The target was cell division protein ZapA from Cytophagia.

Target sequence: MKDKLTITVPIADRSIKMRVADGEEAFVREAAQLINERIDFYRAQPELKDIREILSRVALDSMVARLKGDAEMAEWQNLVFKKVDDLRNRMTLPDN

Starting nanobody (the binder, numbered sequentially along the chain): QVQLVESGGGLVQPGGSLRLSCAASGFTVRAYNLGWFRQDPGKEREFVAALASRGDLAAYADSVKGRFTISRDNAKNTLYLQMNNPKPEDTAVYYCARFRFGSKPLSPESYDYWGQGTQVTVSS

Predicted complex (target, then binder):
Amino acid sequence: MKDKLTITVPIADRSIKMRVADGEEAFVREAAQLINERIDFYRAQPELKDIREILSRVALDSMVARLKGDAEMAEWQNLVFKKVDDLRNRMTLPDN
Amino acid sequence: QVQLVESGGGLVQPGGSLRLSCAASGFTVRAYNLGWFRQDPGKEREFVAALASRGDLAAYADSVKGRFTISRDNAKNTLYLQMNNPKPEDTAVYYCARFRFGSKPLSPESYDYWGQGTQVTVSS
């Protein structure tokens, strides 16, 4: 429905006007802050002057980070299931 | 309580090497941008190196590029500065620091927690 806000988000030397769903503004602003931090790190490298190249690297970094986070979450979930199963088996098994 | 403790400073000859350590407690190093700064007596703190929170991207002052390397060990919760081929002008007290969100990573005003410092002296 119409639960959207118009916000302005600074990225690099530009301001992006966008509509965001209710409850998403904080995530969008934090993401922009993280993007700008990485832009500053890349700009400190003298061989990287082209903002398009810098932004491409930031986008790749962000997607790699997401994929790694997804993989870690899956591994953590499997570890938790195994730990619960181990504890349940120990409580139900008689001593040998 | 957030705490940063530098170690590994000392006397080194030009062309040698030295590794500084910064043991962190009260937070995990993998969650923050971290930096190394240095200071001569009576001067402002000078940026040396910074490591992005993911550990995959670093920035260096022009005066140390190619000679110093910033890194960290997440398991030991420790930040490092490897100083290769030090020069007499690298003589200073070296500080590690934790970045505060919403600021520029190369500026000392962007860091909210600092260690006590460790002296590095490069013989002339």
């Amino acid at each position: 429905m119409k639960d959207k806000l118009t916000i302005t988000v600074p990225i690099a030397d530009r301001s992006i006007k966008m509509r965001v769903a209710d409850g998403e503004e904080a995530f969008v602003r934090e993401a922009a802050q993280l993007i700008n931090e990485r832009i500053d790190f890349y700009r400190a490298q003298p061989e990287l002057k082209d903002i398009r190249e810098i932004l491409s690297r930031v986008a790749l970094d962000s997607m790699v980070a997401r994929l790694k986070g997804d993989a870690e979450m899956a591994e953590w979930q499997n570890l938790v299931f195994k730990k619960v199963d181990d504890l349940r088996n120990r409580m139900t098994l008689p001593d040998n | 309580q957030v705490q940063l403790v530098e170690s590994g400073g000392g006397l080194v000859q030009p062309g040698g090497s030295l590794r500084l350590s910064c043991a962190a407690s009260g937070f995990t190093v993998r969650a923050y941008n971290l930096g190394w700064f240095r200071q001569d007596p009576g001067k402002e703190r000078e940026f040396v190196a910074a490591l992005a929170s993911r550990g995959d991207l670093a920035a260096y002052a022009d005066s140390v590029k190619g000679r110093f390397t910033i890194s960290r060990d997440n398991a030991k919760n420790t930040l490092y500065l490897q100083m290769n081929n030090p020069k007499p002008e690298d003589t200073a007290v070296y500080y590690c620091a934790r970045f505060r969100f919403g600021s520029k990573p190369l500026s000392p005003e962007s860091y909210d927690y600092w260690g006590q410092g460790t002296q590095v002296t490069v013989s002339s």

All structures and outcomes below were computed rather than measured, and experiments might show different effects on binding.

The first design gave the binder lysine in place of Leu51 (CDR2) and glycine in place of Pro105 (CDR3). It ranked far lower than the starting sequence and could not be placed reliably on the target. Pro105 had rested against target Asp40 and Phe41, while Leu51 only grazed Phe41. Losing the proline ring may have removed both contact surface and loop rigidity, although the new charge could also have contributed.

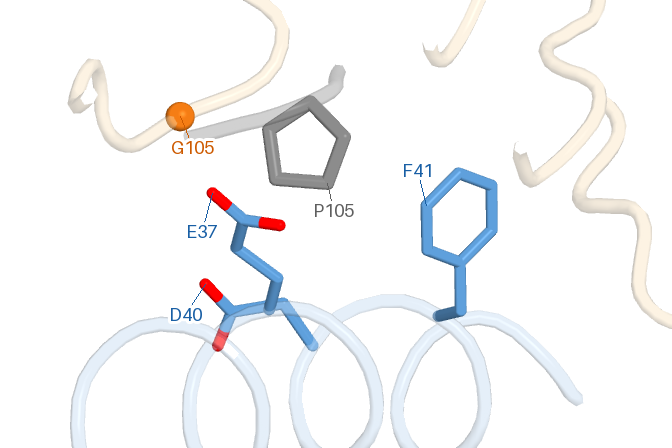
Glycine in place of Pro105, overlaid on the parent pose near Glu37, Asp40 and Phe41, with the old side chain gray, the new one orange and target residues blue. Each close-up shows one of several predicted models, with close polar atoms joined by dashes; the description keeps to bonds found in a majority of the models.

With isoleucine in place of Arg30 (CDR1) and tyrosine in place of both Phe99 and Phe101 (CDR3), the modelled interface deteriorated sharply. No dependable pose emerged. Phe99 had lain against target Glu37 and Phe101 against Gln33 and Leu34, whereas Arg30 had no consistent partner. The added hydroxyls may have been hard to accommodate.

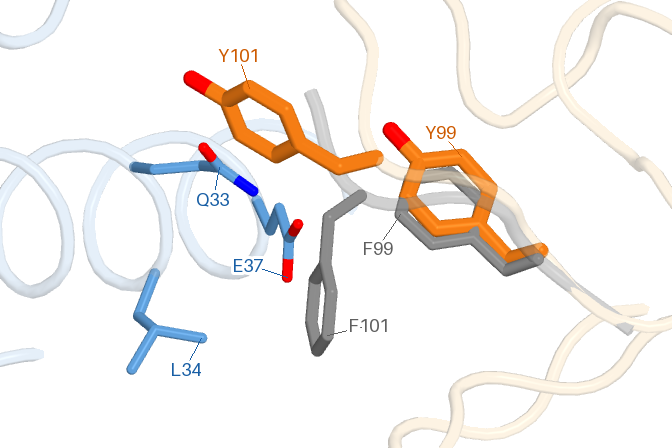
Tyrosine in place of Phe99 and Phe101, overlaid on the parent pose near target Gln33, Leu34 and Glu37.

Serine in place of Asn33 (CDR1), leucine in place of Phe99 and arginine in place of Phe101 were together predicted to strengthen binding greatly. Ser33 retained contact with target Phe41 and added a hydrogen bond to Glu37, against which Leu99 also rested. Arg101 still lay along target Gln33 and Leu34, and its charged tip formed a salt bridge with Glu30. Binder Lys104 also paired with target Asp40, and the Ala58 backbone bonded to target Gln45. A better match to this acidic helical face probably explained the shared gain. This design became the parent sequence.

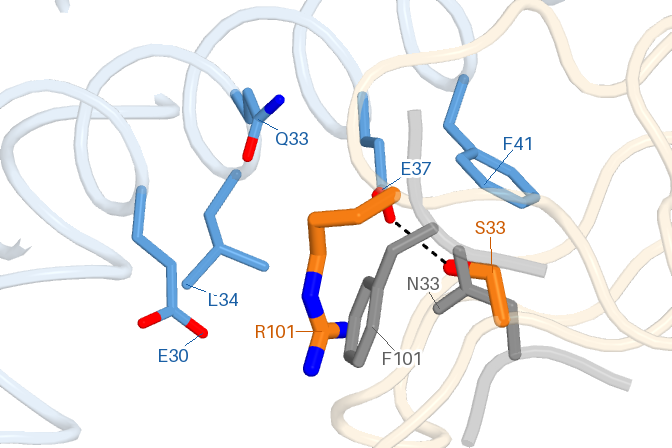
Arginine in place of Phe101 and serine in place of Asn33, with target Glu30, Gln33, Leu34, Glu37 and Phe41.

A design with tryptophan in place of Asp56 (CDR2) and phenylalanine in place of Arg101 ranked far lower. Its position on the target was uncertain. The mutations removed the charges behind two salt bridges, from Asp56 to target Arg38 and from Arg101 to target Glu30, and the bulky tryptophan may also have fitted poorly.

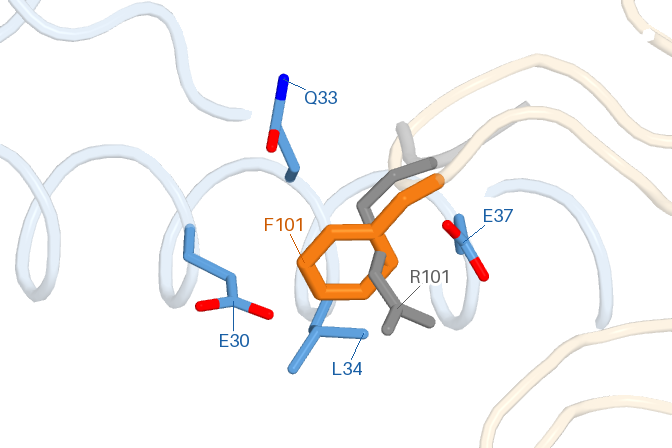
Phenylalanine in place of Arg101, overlaid on the parent pose near target Glu30, Gln33, Leu34 and Glu37.

Leucine in place of Ser103, glycine in place of Lys104 and alanine in place of Pro108, all in CDR3, left the ranking essentially unchanged. Position 103 remained at the fringe of target Glu37 and Asp40, and position 108 still had no regular contact. Gly104 replaced the salt bridge to Asp40 with a backbone hydrogen bond, suggesting that the lysine was dispensable. The parent sequence was retained.

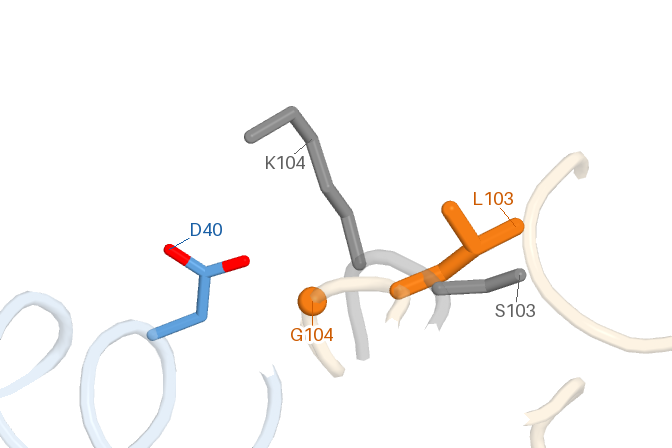
Glycine in place of Lys104 and leucine in place of Ser103, with target Asp40.

Predicted binding weakened greatly with asparagine in place of Asp56 and methionine in place of Ser103. The binder shifted, neither new residue held a contact, and binder Arg54 lost its hydrogen bond to the backbone of target Asp61. Because position 103 had accepted leucine, the likelier cause was the neutral Asn56, which could not form the salt bridge with target Arg38.

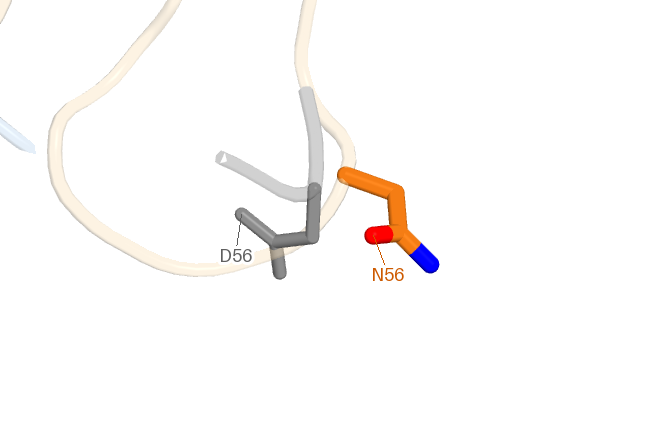
Asparagine in place of Asp56, with the parent binder overlaid on the new pose and no target residue close enough to draw.

The next design carried leucine in place of Ser33 and tyrosine in place of Leu106 (CDR3), and it ranked far lower. The model found no convincing arrangement. Leucine could not supply the serine's hydrogen bond to target Glu37 and may have crowded Phe41. Leu106 had only brushed target Ala44, but an effect of the tyrosine could not be excluded.

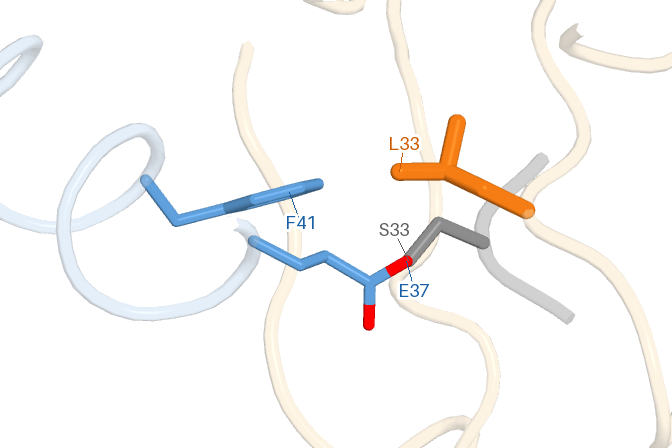
Leucine in place of Ser33, with target Glu37 and Phe41.

Combining asparagine in place of Ser33, isoleucine in place of Leu51 and serine in place of Asp56 made the modelled interface deteriorate severely. The pose was unresolved. Both the Ser33 hydroxyl that bonded to target Glu37 and the Asp56 charge that paired with target Arg38 were gone. The starting nanobody had docked with Asn33, so that reversion alone seemed an incomplete explanation.

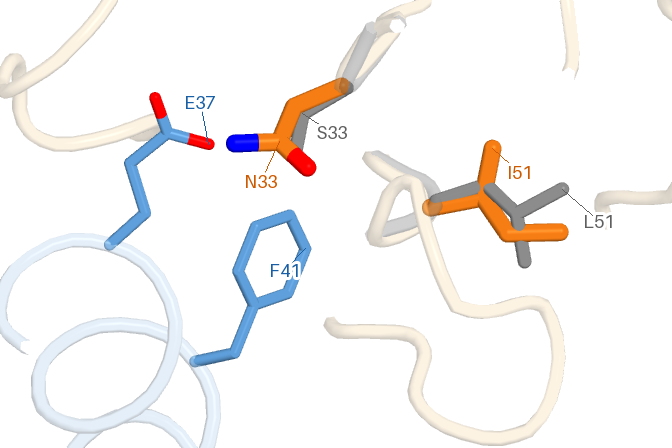
Asparagine in place of Ser33 and isoleucine in place of Leu51, overlaid on the parent pose near target Glu37 and Phe41.

Alanine in place of Arg54 (CDR2) with valine in place of Gly102 (CDR3) was predicted to weaken binding substantially. Arg54 had sat near two like charges, target Arg38 and Lys68, but had also bonded to the Asp61 backbone and touched Ala65. Alanine merely skimmed Arg38. Val102 met target Gln33 but lacked the glycine's backbone hydrogen bond to Glu37, and binder Leu99 lost contact with Glu37 too, suggesting a displaced loop.

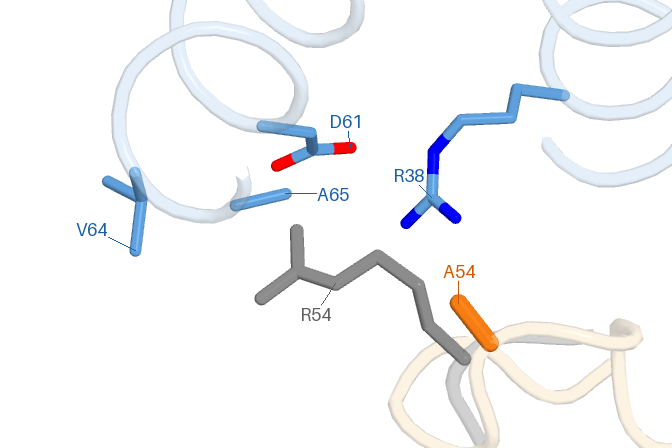
Alanine in place of Arg54, with target Arg38, Asp61, Val64 and Ala65.

The ranking fell steeply with glycine in place of Ala50 (CDR2) and leucine in place of Gly102. No credible complex was obtained. Gly50 lacked the methyl group that had met target Phe41, and a side chain at 102 may have kept the backbone from approaching target Glu37.

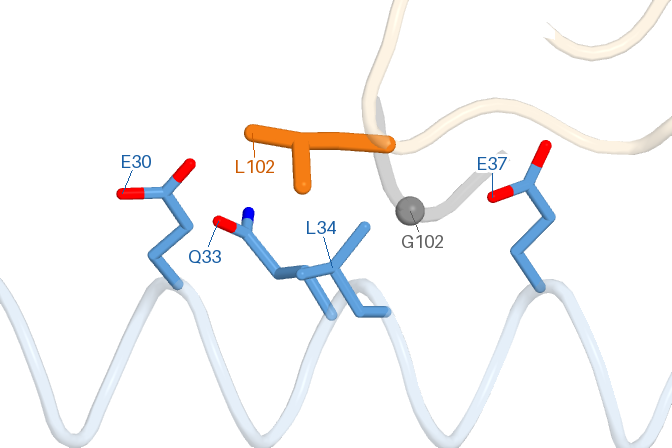
Leucine in place of Gly102, with target Glu30, Gln33, Leu34 and Glu37.

Tyrosine in place of Arg30, proline in place of Arg101 and glycine in place of Lys104 produced no appreciable change in predicted binding. Tyr30 found no lasting partner, Pro101 gave up the salt bridge to target Glu30, and Gly104 again bonded to target Asp40. New contacts from binder Ser53 and Leu57 to target Arg38, and from Arg54 to target Leu34, may have compensated. Arg101 thus appeared replaceable in this combination, although the parent sequence was kept.

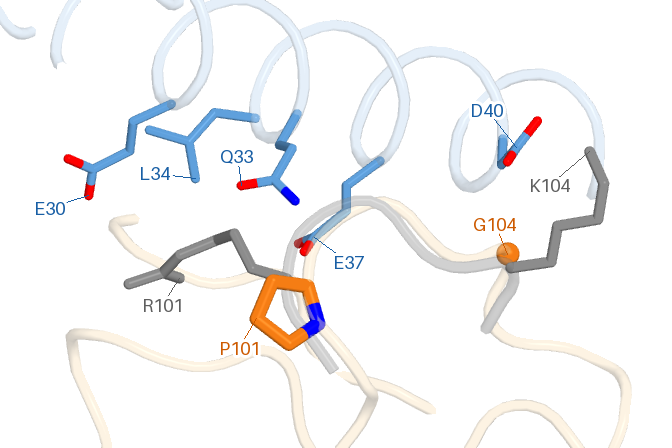
Proline in place of Arg101 and glycine in place of Lys104, with target Glu30, Gln33, Leu34, Glu37 and Asp40.

With leucine in place of Ala52 (CDR2) and alanine in place of Ser103, the design ranked lower. Ala52 had contacted only target Phe41, while leucine also reached Glu37 and Arg38. Binder Arg54, however, lost its hydrogen bond to target Asp61, so the extra bulk may have nudged CDR2 out of position. Ala103 stayed peripheral.

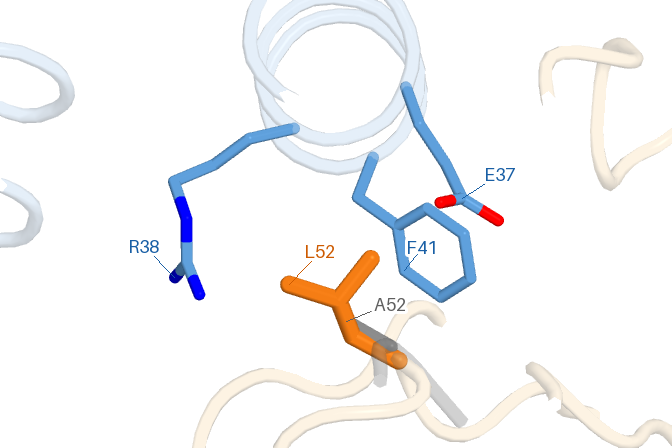
Leucine in place of Ala52, with target Glu37, Arg38 and Phe41.

The modelled interface deteriorated markedly with aspartate in place of Arg54 and histidine in place of Gly102. Asp54 turned the like-charge pairing with target Arg38 into a salt bridge but no longer reached Ala65. His102 leaned on target Gln33 without the backbone bond to Glu37, while binder Leu99 left Glu37 and Arg101 left Leu34. Disruption of CDR3 plausibly outweighed the improved charge match.

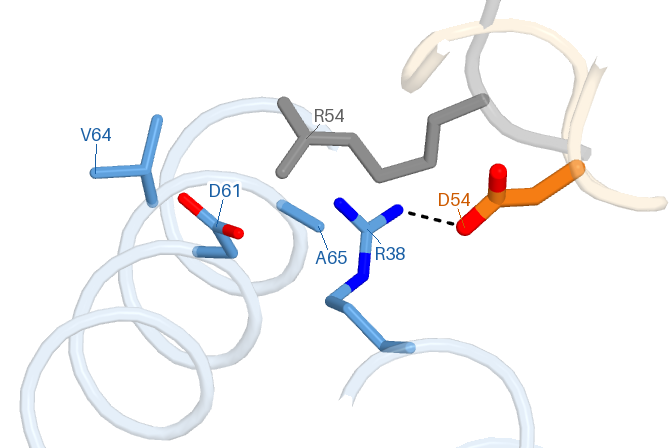
Aspartate in place of Arg54, with target Arg38, Asp61, Val64 and Ala65.

Tyrosine in place of Leu51, tryptophan in place of Ala52 and glycine in place of Arg100 (CDR3) gave a far lower ranking. The binder could not be docked with confidence. Leu51 and Arg100 had made only glancing contacts, whereas Ala52 sat directly against target Phe41, where tryptophan probably lacked room.

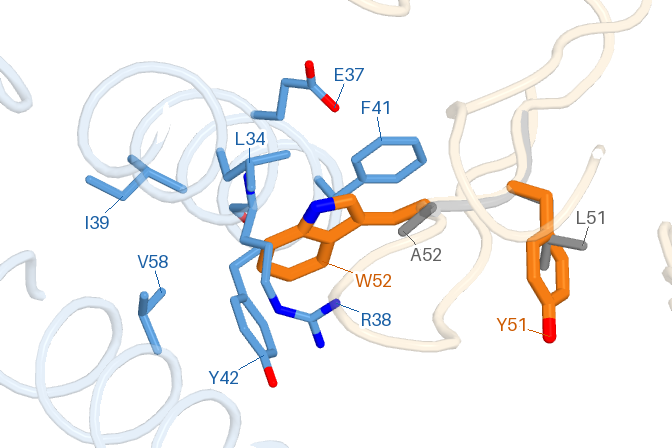
Tryptophan in place of Ala52 and tyrosine in place of Leu51, overlaid on the parent pose near target residues including Glu37, Arg38, Phe41 and Tyr42.

Binding was predicted to weaken with glutamine in place of Leu99 and phenylalanine in place of Arg101. The polar Gln99 abandoned the leucine's contact with target Glu37 and only grazed Phe41. Phe101 retained target Gln33 but lost Leu34 and the Glu30 salt bridge. New hydrogen bonds from binder Ser53 to Glu37 apparently did not offset these losses.

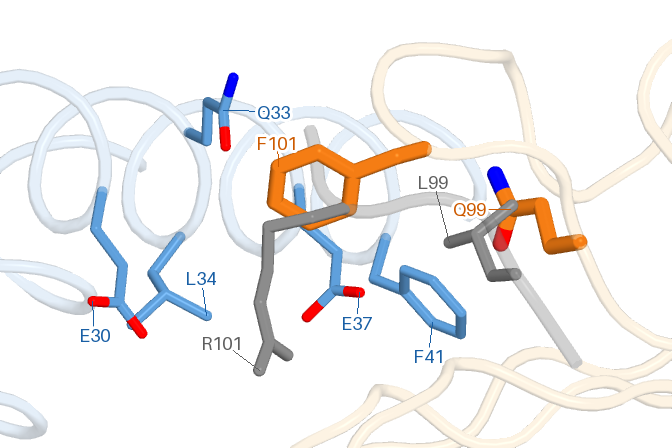
Phenylalanine in place of Arg101 and glutamine in place of Leu99, with target Glu30, Gln33, Leu34, Glu37 and Phe41.

A design with leucine in place of Arg54, valine in place of Leu57 (CDR2) and aspartate in place of Ser103 ranked about level with the parent sequence, which was kept. Val57 preserved the hydrophobic contacts with target Phe41 and Tyr42, and Asp103 remained marginal. Leu54 gave up target Asp61 and Ala65, but relief of charge repulsion and a new salt bridge from binder Arg30 to target Glu72 may have balanced this.

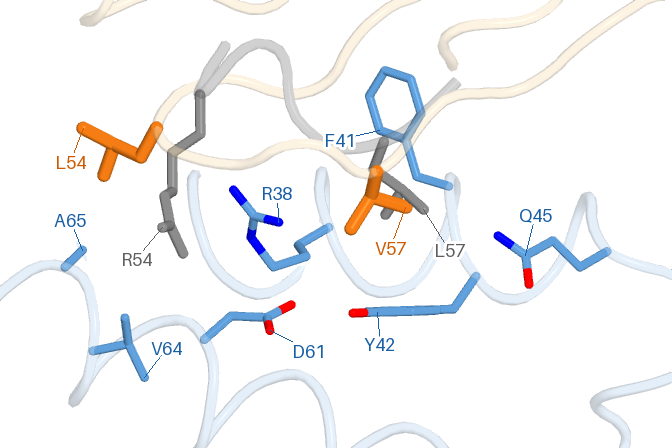
Valine in place of Leu57 and leucine in place of Arg54, with target residues including Arg38, Phe41, Tyr42 and Ala65.

Glutamate in place of Ala58 (CDR2) and histidine in place of both Arg101 and Gly102 caused the modelled interface to deteriorate greatly. Glu58 lacked the backbone hydrogen bond to target Gln45, and His101 lost the bridge to Glu30. His102 contacted target Gln33 and Asn36 instead of bonding to Glu37. The first two bonds had been lost before without penalty, which pointed again to position 102.

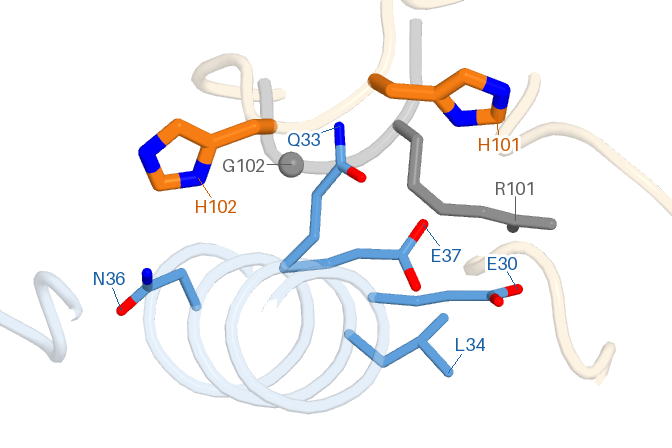
Histidine in place of Gly102 and Arg101, with target Glu30, Gln33, Leu34, Asn36 and Glu37.

With isoleucine in place of Arg54, glycine in place of Asp56 and arginine in place of Leu57, the design ranked far lower. No trustworthy pose was found. Arginine introduced a charge where leucine had covered target Phe41 and Tyr42, and the simultaneous loss of Asp56 may have left CDR2 repelled by target Arg38.

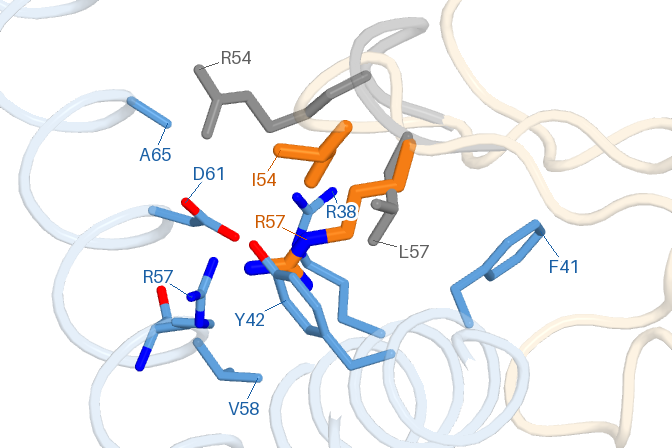
Arginine in place of Leu57 and isoleucine in place of Arg54, overlaid on the parent pose near target residues including Arg38, Phe41, Tyr42 and Ala65.

Phenylalanine in place of Arg54 together with glycine in place of Lys104 was predicted to strengthen binding. Phe54 kept the contact with target Ala65, formed a backbone hydrogen bond to Arg38 and removed the positive charge near Arg38 and Lys68. Gly104 bonded to target Asp40 through the backbone. Binder Arg30 paired with target Glu72 and Leu57 regained Arg38, although the Asp56 salt bridge, the Ala58 hydrogen bond and the Ala59 contact with target Phe41 disappeared. Gly104 had appeared in two neutral designs, making Phe54 the likelier contributor, though it was never tested alone. Both mutations were retained.

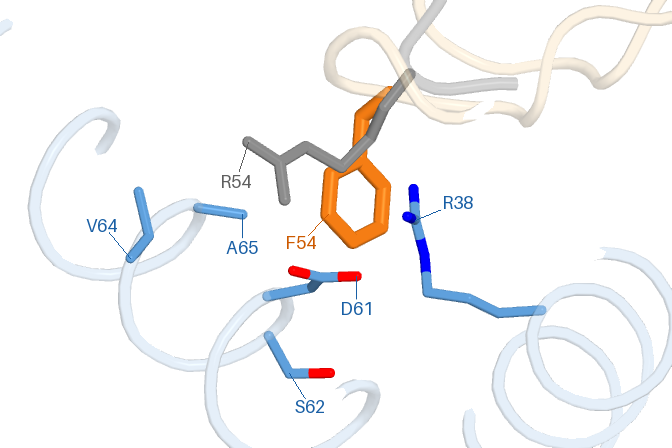
Phenylalanine in place of Arg54, with target Arg38, Asp61, Ser62, Val64 and Ala65.

This design, carrying Ser33, Phe54, Leu99, Arg101 and Gly104, was the best overall. It ranked far higher than the starting nanobody, and its interface was predicted with moderate confidence.

Final sequence: QVQLVESGGGLVQPGGSLRLSCAASGFTVRAYSLGWFRQDPGKEREFVAALASFGDLAAYADSVKGRFTISRDNAKNTLYLQMNNPKPEDTAVYYCARLRRGSGPLSPESYDYWGQGTQVTVSS

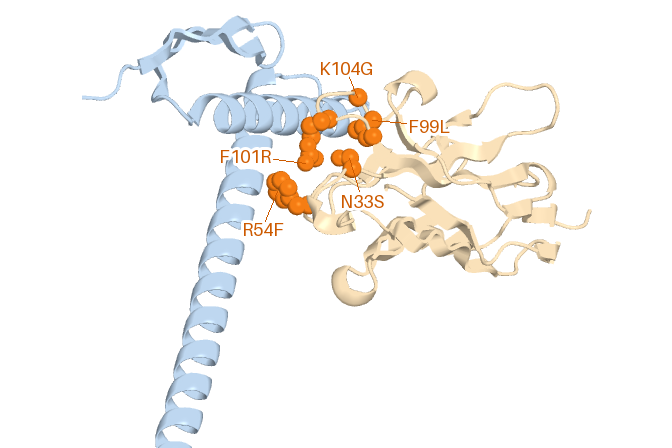
The final complex, with the target pale blue, the binder pale orange and side chains that differ from the start as orange spheres.

Overall, the predictions favored a binder that surrounded target Phe41 with small residues at 33, 50 and 52, proline at 105 and an aliphatic side chain at 57, which also covered Tyr42. Target Glu37 was best met by a serine hydroxyl at 33, leucine at 99 and the backbone of Gly102. Arginine at 101 suited target Glu30 without being essential, and a backbone bond from 104 sufficed for Asp40. Near target Arg38 and Ala65, the preferred residue at 54 was uncharged and aromatic, while position 103 appeared tolerant.

The predictions disfavored bulk at 33 or 52, any tested side chain at 102 and a positive charge at 57. Every design that replaced Leu51 or Asp56 also ranked far lower, although the final contacts did not explain the need for either. Because mutations always came in combination, these preferences remained inferences.